A single valine, exposed on a helix, is the most distinctive feature of this site: four separate residues of the starting binder converged on it. The target is a response regulator receiver domain from an unclassified Flavobacterium, and the binder is a nanobody. All of this is modelled: the structures were computed, and the changes in binding were predicted rather than measured.

Target sequence: MKSFNNNYSFLIADHHAVVRLGIAEMMKESLRSITIYESDTIVDTFKILKETRIDFMILGVNFPETDGVISVVNIKKIQPGIKILIFSDYNKDIYEKRYLNAGASLYINKISGEKEIKLMLKNIIVAGQN

Starting nanobody: QVQLQESGGGLVQPGGSLRLSCAASGSTSSISNNGWYRQAPGKQRELVAAILGASITAYADSVKGRFTISRDNAKNTVYLQMNSLKPEDTAVYYCTAEGRFSKDEYWGQGTQVTVSS

Backbone model:
């Protein structure tokens, strides 16, 4: 069995430090060989994206400065190959299509169990490589 | 709106334990995430524990294995169990709450924890 020693870059963009800490620790527990960047404003998010190649992005939906769907569109303009994962409390049945149509790769509702979310993260990394 | 009140701080010897409580009142059904911050004299405020949604918990490296965050939704109360306390844990501890559909972040007034011989 081959060991894949990839060092994927992730950006966690959410204006709440509580959310960033929770997501970052969950990712470290479920993923290996990752580099995690963080941003707490949409302006800093765009600055990072213009300066750093980001493989996967965890995007919060409650930035004070802008609408989350609009943010997805703008992020994809800066890095078209980025894989955007939405973490949200909002009802998936209502909001998922809007985010996916805007270019997000996955919509994750926090009411999914932690183990299920970790599996989704592992799967999207595999899919993003191939 | 949400109001938060911390309690349970105090003076404790190194190696001791304390349990902080954070009681929430007001529009508490809108809360999705909670956190505990601390600020020691002369230092920047730091996030030490987080609970997201129903069950995702995380901790700063400096407290991992010693501190446990939990939430009792029936009592609208978040707890921080602090074990194996060290002098460097001395700080004012603040609890926070974040709204599910709001961009607001709410803060308690803080409770002092002092770890000293």
């Amino acid at each position: 069995m081959k060991s894949f020693n990839n060092n994927y870059s992730f950006l966690i963009a959410d204006h709440h430090a509580v959310v960033r800490l929770g997501i970052a620790e969950m990712m470290k527990e479920s993923l290996r060989s990752i580099t995690i960047y963080e941003s707490d404003t949409i302006v800093d998010t765009f600055k990072i994206l213009k300066e750093t190649r980001i493989d996967f992005m965890i995007l919060g939906v409650n930035f004070p400065e802008t609408d989350g769907v609009i943010s997805v569109v703008n992020i994809k303009k800066i890095q078209p190959g980025i894989k955007i994962l939405i973490f949200s409390d909002y009802n998936k049945d209502i909001y998922e299509k809007r985010y996916l149509n805007a270019g997000a790769s996955l919509y994750i509702n926090k009411i999914s169990g932690e183990k299920e979310i970790k599996l989704m993260l592992k799967n999207i990394i595999v899919a993003g490589q191939n | 709106q949400v109001q938060l009140q911390e309690s349970g701080g105090g003076l404790v010897q190194p190696g001791g334990s304390l349990r902080l409580s954070c009681a929430a009142s007001g529009s508490t059904s809108s809360i999705s995430n909670n956190g505990w911050y601390r600020q020691a004299p002369g230092k920047q405020r730091e996030l030490v524990a987080a609970i997201l949604g129903a069950s995702i918990t995380a901790y700063a490296d400096s407290v991992k294995g010693r501190f446990t965050i939990s939430r009792d939704n029936a009592k609208n109360t978040v707890y921080l169990q602090m074990n194996s306390l060290k002098p460097e844990d001395t700080a004012v501890y603040y609890c926070t709450a974040e709204g599910r559909f709001s961009k607001d972040e709410y803060w308690g007034q803080g409770t002092q924890v002092t770890v000293s011989s």

That valine is the target's Val18. In the starting design it was covered by the binder's Leu47 (framework), Ala50 and Leu52 (CDR2) and Glu98 (CDR3). Further along the same helix, binder Ile56 met Met26, Ala58 met Leu21 and Glu25, and Lys64 formed a salt bridge with Glu25, while binder Asp61 sat uncomfortably near that same glutamate. At the other edge, binder Ser32 (CDR1) hydrogen-bonded to the target's Asp89, Arg100 and Phe101 (CDR3) lay against Asp89 and Tyr90, and Lys103 reached the loop at Asn62, Phe63 and Pro64. This design was the first reference.

## p.Phe101Gly

A note on p.Phe101Gly, in CDR3: it was predicted to leave affinity for the target about as it was, so the reference stayed. Phe101 had rested its ring on the target's Tyr90. Gly101 had no side chain to do so, but its backbone hydrogen-bonded to Asp89 and Tyr90, which may have made up for the lost ring.

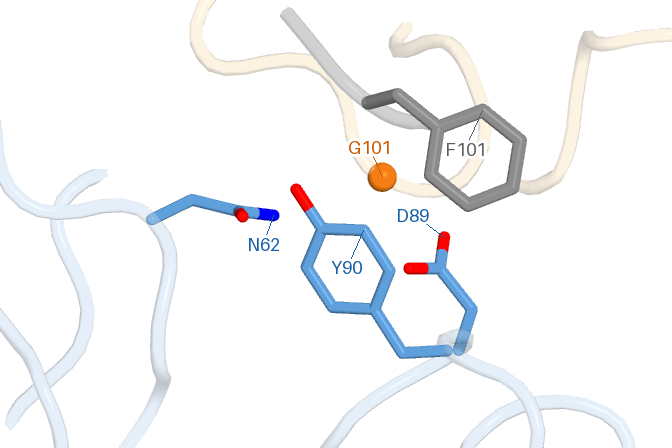
Close-up of p.Phe101Gly with the target's Asn62, Asp89 and Tyr90; the old side chain is gray, the new one orange and the target blue. The close-ups each come from a single predicted structure, whose polar contacts are dashed; the text follows the consensus of the predictions, so the two can differ.

## p.Ser32Tyr

Relative to the reference, p.Ser32Tyr in CDR1 was predicted to bind worse, and it was not kept. Ser32 had hydrogen-bonded to the target's Asp89; Tyr32 lost that bond and lay against Ile111 instead. Binder Asn33 gained contact with Val18, but Leu52 lost its contacts with Val18 and Gly22, and Lys103 lost Asn62. The larger side chain probably disturbed its neighbors.

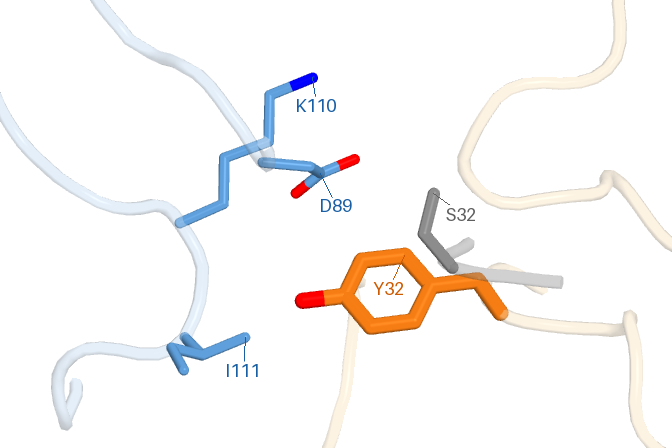
Close-up of p.Ser32Tyr with the target's Asp89, Lys110 and Ile111.

## p.Ser32Ala + p.Ala50Asp

The binder with p.Ser32Ala + p.Ala50Asp was expected to bind the target far less avidly than the reference, which stayed in place. Ser32 had bonded to the target's Asp89, and Ala50, in CDR2, had covered Val18. The mutant gave no placement reliable enough to read new contacts from. A charged aspartate is a poor match for a valine, and alanine cannot replace serine's hydrogen bond, but the two effects cannot be separated here.

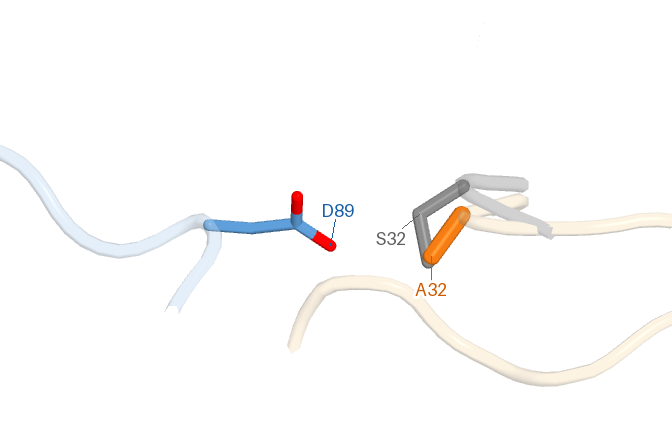
Close-up of p.Ser32Ala, laid onto the earlier design's pose, with the target's Asp89.

## p.Ala54Pro

A note on p.Ala54Pro, in CDR2: predicted affinity for the target stayed about the same, and the reference was unchanged. Ala54 had made no steady contact. Pro54 lay against the target's Ile111, a reasonable nonpolar pairing that apparently added little by itself.

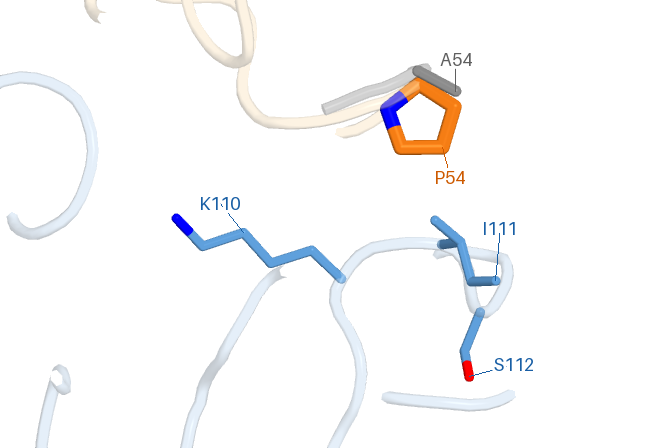
Close-up of p.Ala54Pro with the target's Lys110, Ile111 and Ser112.

## p.Ile56Phe + p.Thr96Leu

Relative to the reference, p.Ile56Phe + p.Thr96Leu was predicted to bind worse, and neither mutation was kept. In CDR2, Ile56 had touched the target's Met26; Phe56 touched Met26, Gly22, Glu25 and Glu114. In CDR3, residue 96 made only slight contact with Val18 before and after. The contacts grew while the prediction fell, so they do not explain the result.

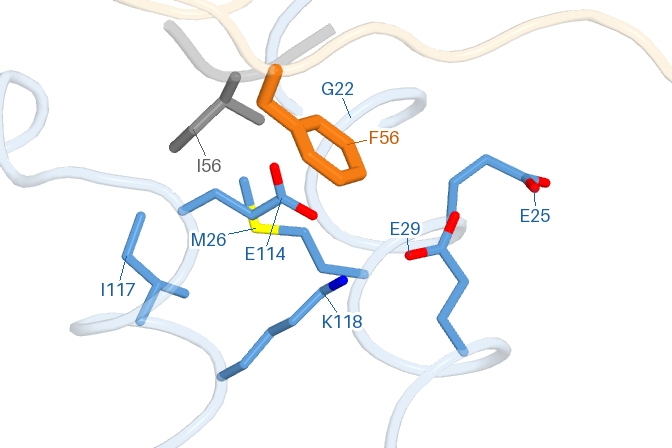
Close-up of p.Ile56Phe with the target's Gly22, Glu25, Met26, Glu29, Glu114, Ile117 and Lys118.

## p.Asn33Ser + p.Leu52Thr

The binder with p.Asn33Ser + p.Leu52Thr was expected to bind the target far less avidly than the reference, which remained. Asn33, in CDR1, had only grazed the target's Val18, Val19 and Lys110, whereas Leu52 had covered Val18, Val19 and Gly22. No trustworthy pose emerged for the mutant. Threonine's polar group may suit this greasy patch badly, though the paired change leaves that open.

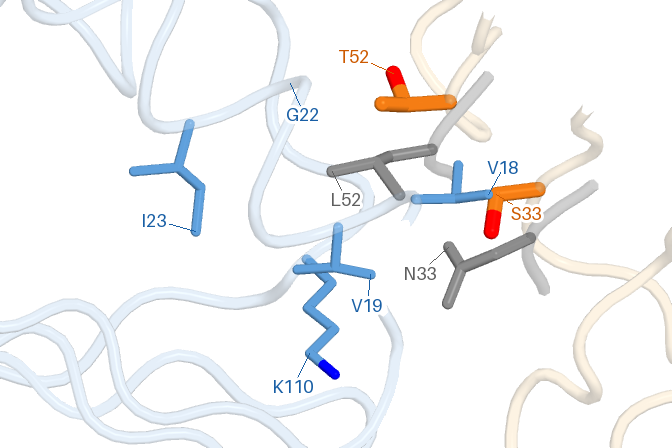
Close-up of p.Asn33Ser and p.Leu52Thr with the target's Val18, Val19, Gly22, Ile23 and Lys110.

## p.Lys103Met

A note on p.Lys103Met, in CDR3: it was predicted to leave affinity for the target about level, and the reference stood. Lys103 had touched the target's Asn62, Phe63 and Pro64 and hydrogen-bonded to the backbone of Phe63. Met103 lost that bond but kept the three contacts and added His15, while binder Arg100 gained a salt bridge with Asp89. These gains may have balanced the loss.

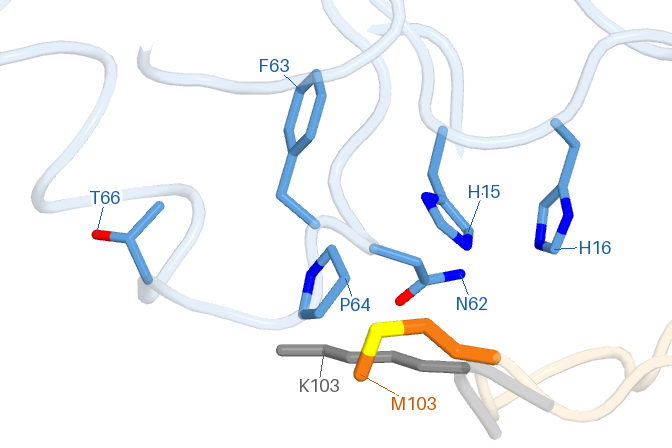
Close-up of p.Lys103Met with the target's His15, His16, Asn62, Phe63, Pro64 and Thr66.

## p.Leu52Val

Relative to the reference, p.Leu52Val in CDR2 was predicted to bind far better, and it became the new reference. Val52 kept Leu52's contacts with the target's Val18 and Val19, giving up Gly22 for Phe87. Nearby, Ala54 gained a backbone-to-backbone hydrogen bond with Lys110 and contact with Ile111, and Ser55 bonded to the backbone of Glu114. Lys103 lost its contacts with Asn62 and Phe63. The shorter, still nonpolar side chain probably let CDR2 settle better.

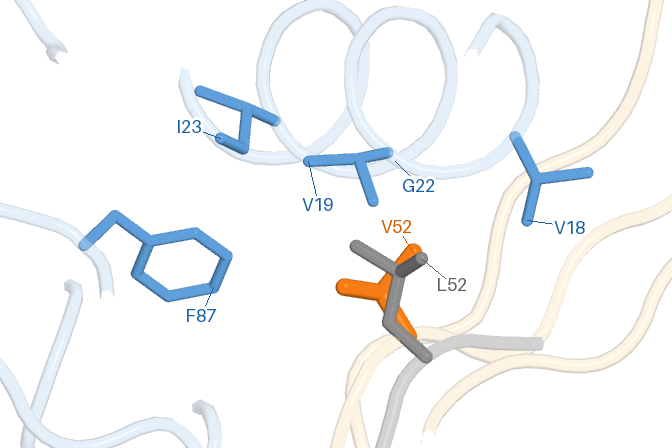
Close-up of p.Leu52Val with the target's Val18, Val19, Gly22, Ile23 and Phe87.

## p.Ser55Asp + p.Arg100Lys

The binder with p.Ser55Asp + p.Arg100Lys was expected to bind the target more avidly than the reference, and both mutations were carried forward. In CDR2, Asp55 kept Ser55's bond to the backbone of the target's Glu114 and added contact with Gly113, despite sitting near Glu114's like charge. In CDR3, Lys100 kept the backbone bond to Asn62 and the contact with Asp89, but lost Arg100's salt bridge with Asp89. The contacts do not show which mutation helped.

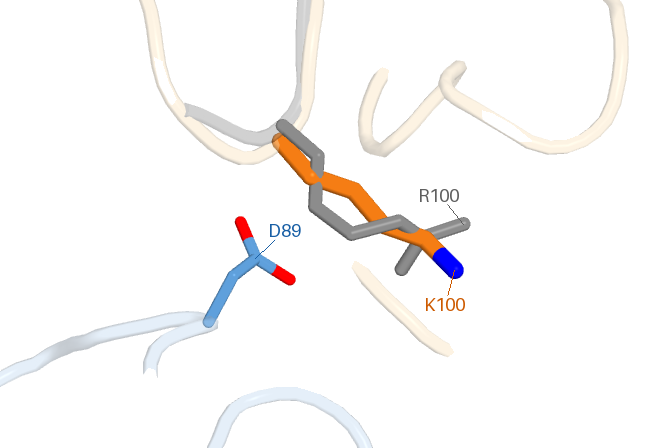
Close-up of p.Arg100Lys with the target's Asp89.

## p.Ala54Pro + p.Lys103Pro

A note on p.Ala54Pro + p.Lys103Pro: together they were predicted to improve affinity for the target, and the pair joined the reference. Pro54 kept contact with the target's Ile111 but lost Ala54's backbone bond to Lys110. Pro103 kept Pro64 and added His15. Elsewhere, binder Ser32 and Asn33 gained hydrogen bonds to Lys110, and Val52 came against it. This fuller use of Lys110 may have helped; the credit cannot be divided.

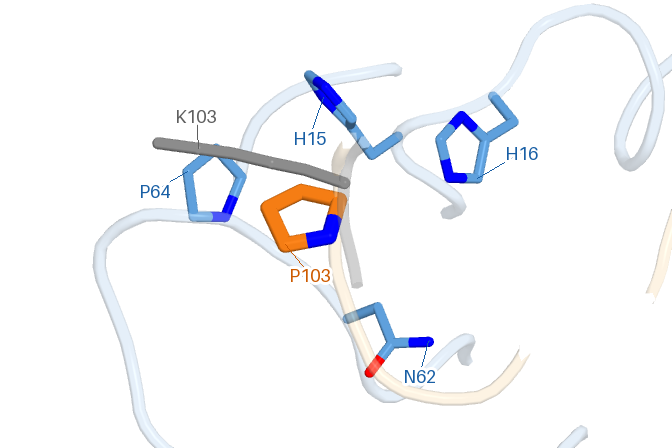
Close-up of p.Lys103Pro with the target's His15, His16, Asn62 and Pro64.

## p.Ser32Tyr + p.Ile56Met

Relative to the reference, p.Ser32Tyr + p.Ile56Met was predicted to bind worse, and it was dropped. Ser32 had hydrogen-bonded to the target's Asp89 and Lys110; Tyr32 only lay against them. Met56 kept Ile56's contacts with Gly22, Met26 and Glu114 and added Ile23. Pro54 gained Ser112 and the backbone of Phe101 bonded to Asp89, but Asn33 and Val52 lost Lys110, and Lys100 lost its bond to Asn62. The lost polar contacts may have outweighed the gains.

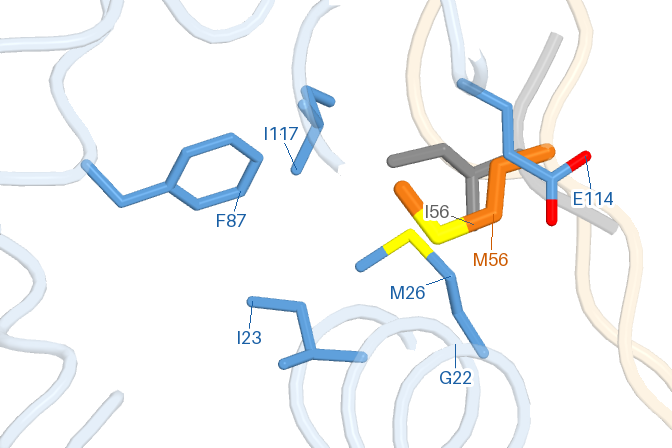
Close-up of p.Ile56Met with the target's Gly22, Ile23, Met26, Phe87, Glu114 and Ile117.

## p.Ala50Leu

The binder with p.Ala50Leu was expected to bind the target far less avidly than the reference, which stayed. Ala50 had sat against the target's Val18. With leucine there, no dependable pose was found. Leucine is nonpolar too, so size is the likelier problem.

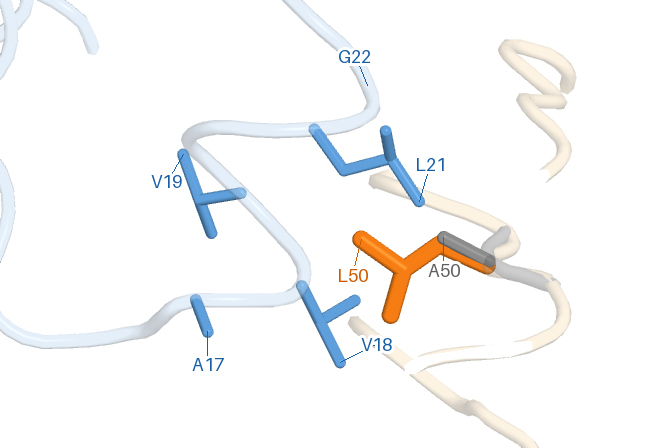
Close-up of p.Ala50Leu, laid onto the earlier design's pose, with the target's Ala17, Val18, Val19, Leu21 and Gly22.

## p.Ser32Tyr in the Val52 background

A note on p.Ser32Tyr, now alone on the improved reference: it was predicted to weaken affinity for the target, and serine stayed. Tyr32 lay against the target's Asp89 and Ile111 but lost Ser32's bonds to Asp89 and Lys110. Asn33 lost its bond to Lys110, and Val52 lost Val19 and Lys110. Pro54 gained Ser112, and Glu98 gained a hydrogen bond to His16 and a salt bridge with Lys110, evidently not enough to compensate.

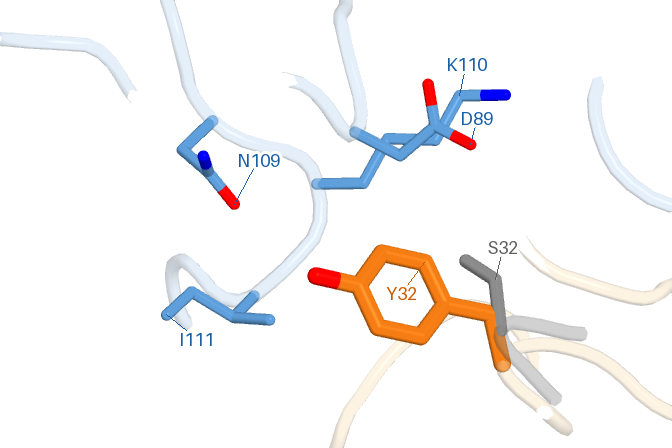
Close-up of p.Ser32Tyr with the target's Asp89, Asn109, Lys110 and Ile111.

## p.Ser32Asn + p.Ser102Leu

Relative to the reference, p.Ser32Asn + p.Ser102Leu was predicted to bind worse, and neither mutation was kept. Asn32 held the bond to the target's Asp89 but not the one to Lys110. In CDR3, Ser102 had brushed His16 and Asn62; Leu102 made no steady contact. Pro54 gained Gly113, while Asn33 lost Lys110, Val52 lost Val19 and Lys100 lost its bond to Asn62. Weaker use of Lys110 may have contributed.

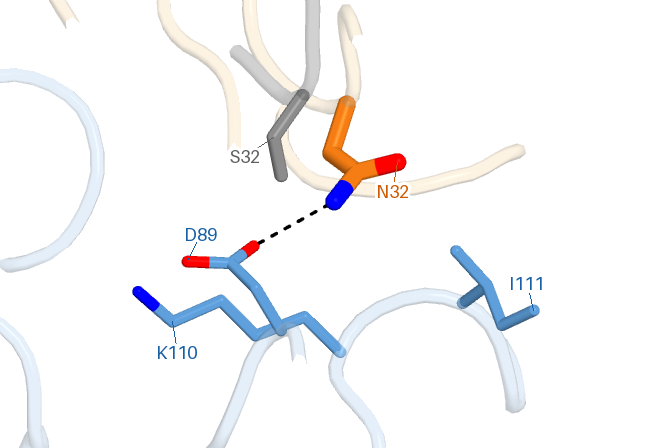
Close-up of p.Ser32Asn with the target's Asp89, Lys110 and Ile111.

## p.Ile51Pro + p.Asp104Arg

The binder with p.Ile51Pro + p.Asp104Arg was expected to bind the target far less avidly than the reference, which was retained. Ile51 (CDR2) had made slight contact with the target's Val18, and Asp104 (CDR3) with His16. The mutant had no credible pose. Proline stiffens a backbone and may have disturbed CDR2, but arginine's reversed charge could equally be to blame.

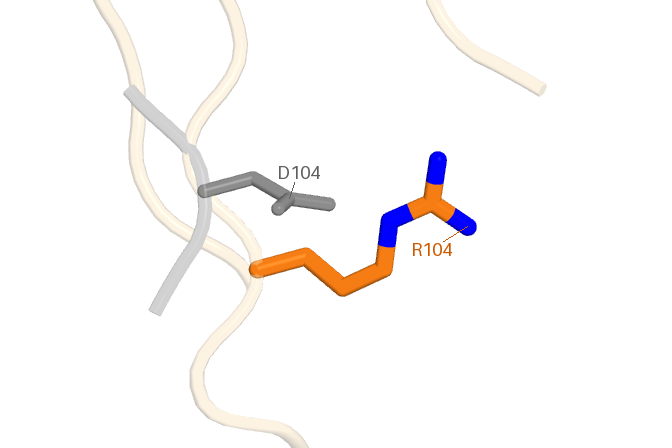
Close-up of p.Asp104Arg, with no target residue close enough to be drawn.

## p.Val52Glu + p.Glu98Asp

A note on p.Val52Glu + p.Glu98Asp: it was predicted to weaken affinity for the target greatly, and the reference stood. Val52 had covered the target's Val18, Val19, Phe87 and Lys110; Glu98 had lain against His16 and Val18. No convincing pose was obtained. A charge placed among nonpolar residues is the likelier cause, though the shortened acid at 98 was not tested separately.

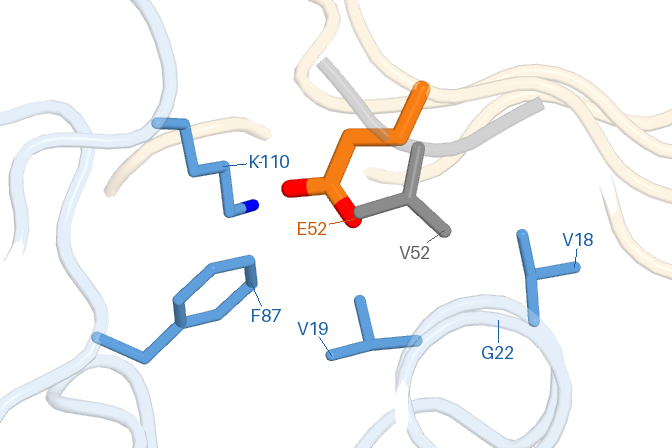
Close-up of p.Val52Glu, laid onto the earlier design's pose, with the target's Val18, Val19, Gly22, Phe87 and Lys110.

## p.Ile56Trp + p.Phe101Leu

Relative to the reference, p.Ile56Trp + p.Phe101Leu was predicted to bind far worse, and it was rejected. Trp56 kept Ile56's contacts with the target's Gly22, Met26 and Glu114 and added Ile23, Phe87 and Ile117. Leu101 still touched Asp89 and Tyr90 but lost Phe101's backbone bond to Tyr90. Asn33 gained Val18, Pro54 gained Gly113 and the backbone of Tyr59 bonded to Glu25, yet Ser32, Asn33 and Val52 all lost Lys110. Tryptophan's bulk may have shifted the loops away from that lysine.

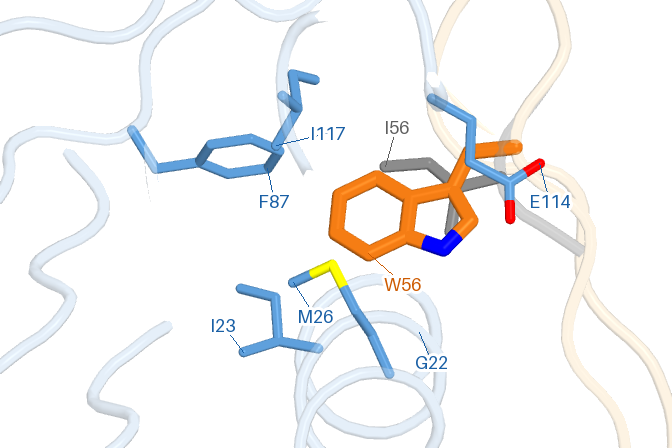
Close-up of p.Ile56Trp with the target's Gly22, Ile23, Met26, Phe87, Glu114 and Ile117.

## What this target wants

The best design was therefore the reference carrying p.Leu52Val, p.Ala54Pro, p.Ser55Asp, p.Arg100Lys and p.Lys103Pro, predicted to bind far better than the start.

Final nanobody: QVQLQESGGGLVQPGGSLRLSCAASGSTSSISNNGWYRQAPGKQRELVAAIVGPDITAYADSVKGRFTISRDNAKNTVYLQMNSLKPEDTAVYYCTAEGKFSPDEYWGQGTQVTVSS

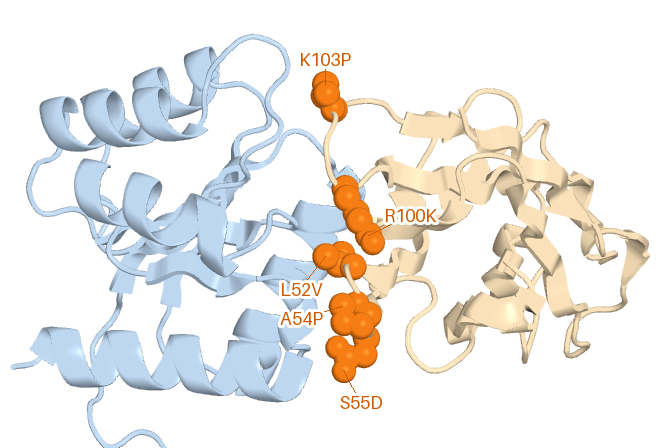
The whole final complex, with the target pale blue, the binder pale orange and the side chains that differ from the start shown as orange spheres.

The predictions favored a compact, nonpolar CDR2 over the target's Val18. Position 52 wanted valine: it clearly beat leucine, while threonine and glutamate failed in pairs. Position 50 wanted alanine; leucine alone was predicted to be very damaging, and aspartate fell in a pair. At 56, isoleucine remained the safest choice, since phenylalanine, methionine and tryptophan all lost ground, though always alongside another mutation.

Around Asp89 and Lys110, the predictions favored small polar groups. Serine at 32 could reach both; tyrosine alone was worse in two backgrounds, and alanine and asparagine fell in pairs. Asn33 also bonded to Lys110 in the final model, and serine there was tried only in a losing pair.

The rim was more tolerant. Proline at 54 was neutral alone and helped only alongside Pro103; position 103 also accepted methionine without a clear change. Asp55 and Lys100 improved the prediction together, so their separate worth is unknown. Glycine at 101 was neutral in the starting design, while leucine there was tried only with Trp56.

Leu47, Ala58 and Lys64 supported the helix side throughout and were never varied. Nor was Asp61, whose negative charge still sits near the target's Glu25, which makes it a sensible position to examine next. Above all, the predictions advise against bulk at 50 and 32 and, less certainly, against charge at 50 and 52. More contact was not a reliable guide: larger side chains at 56 touched more of the target, yet the mutants carrying them were predicted to bind worse.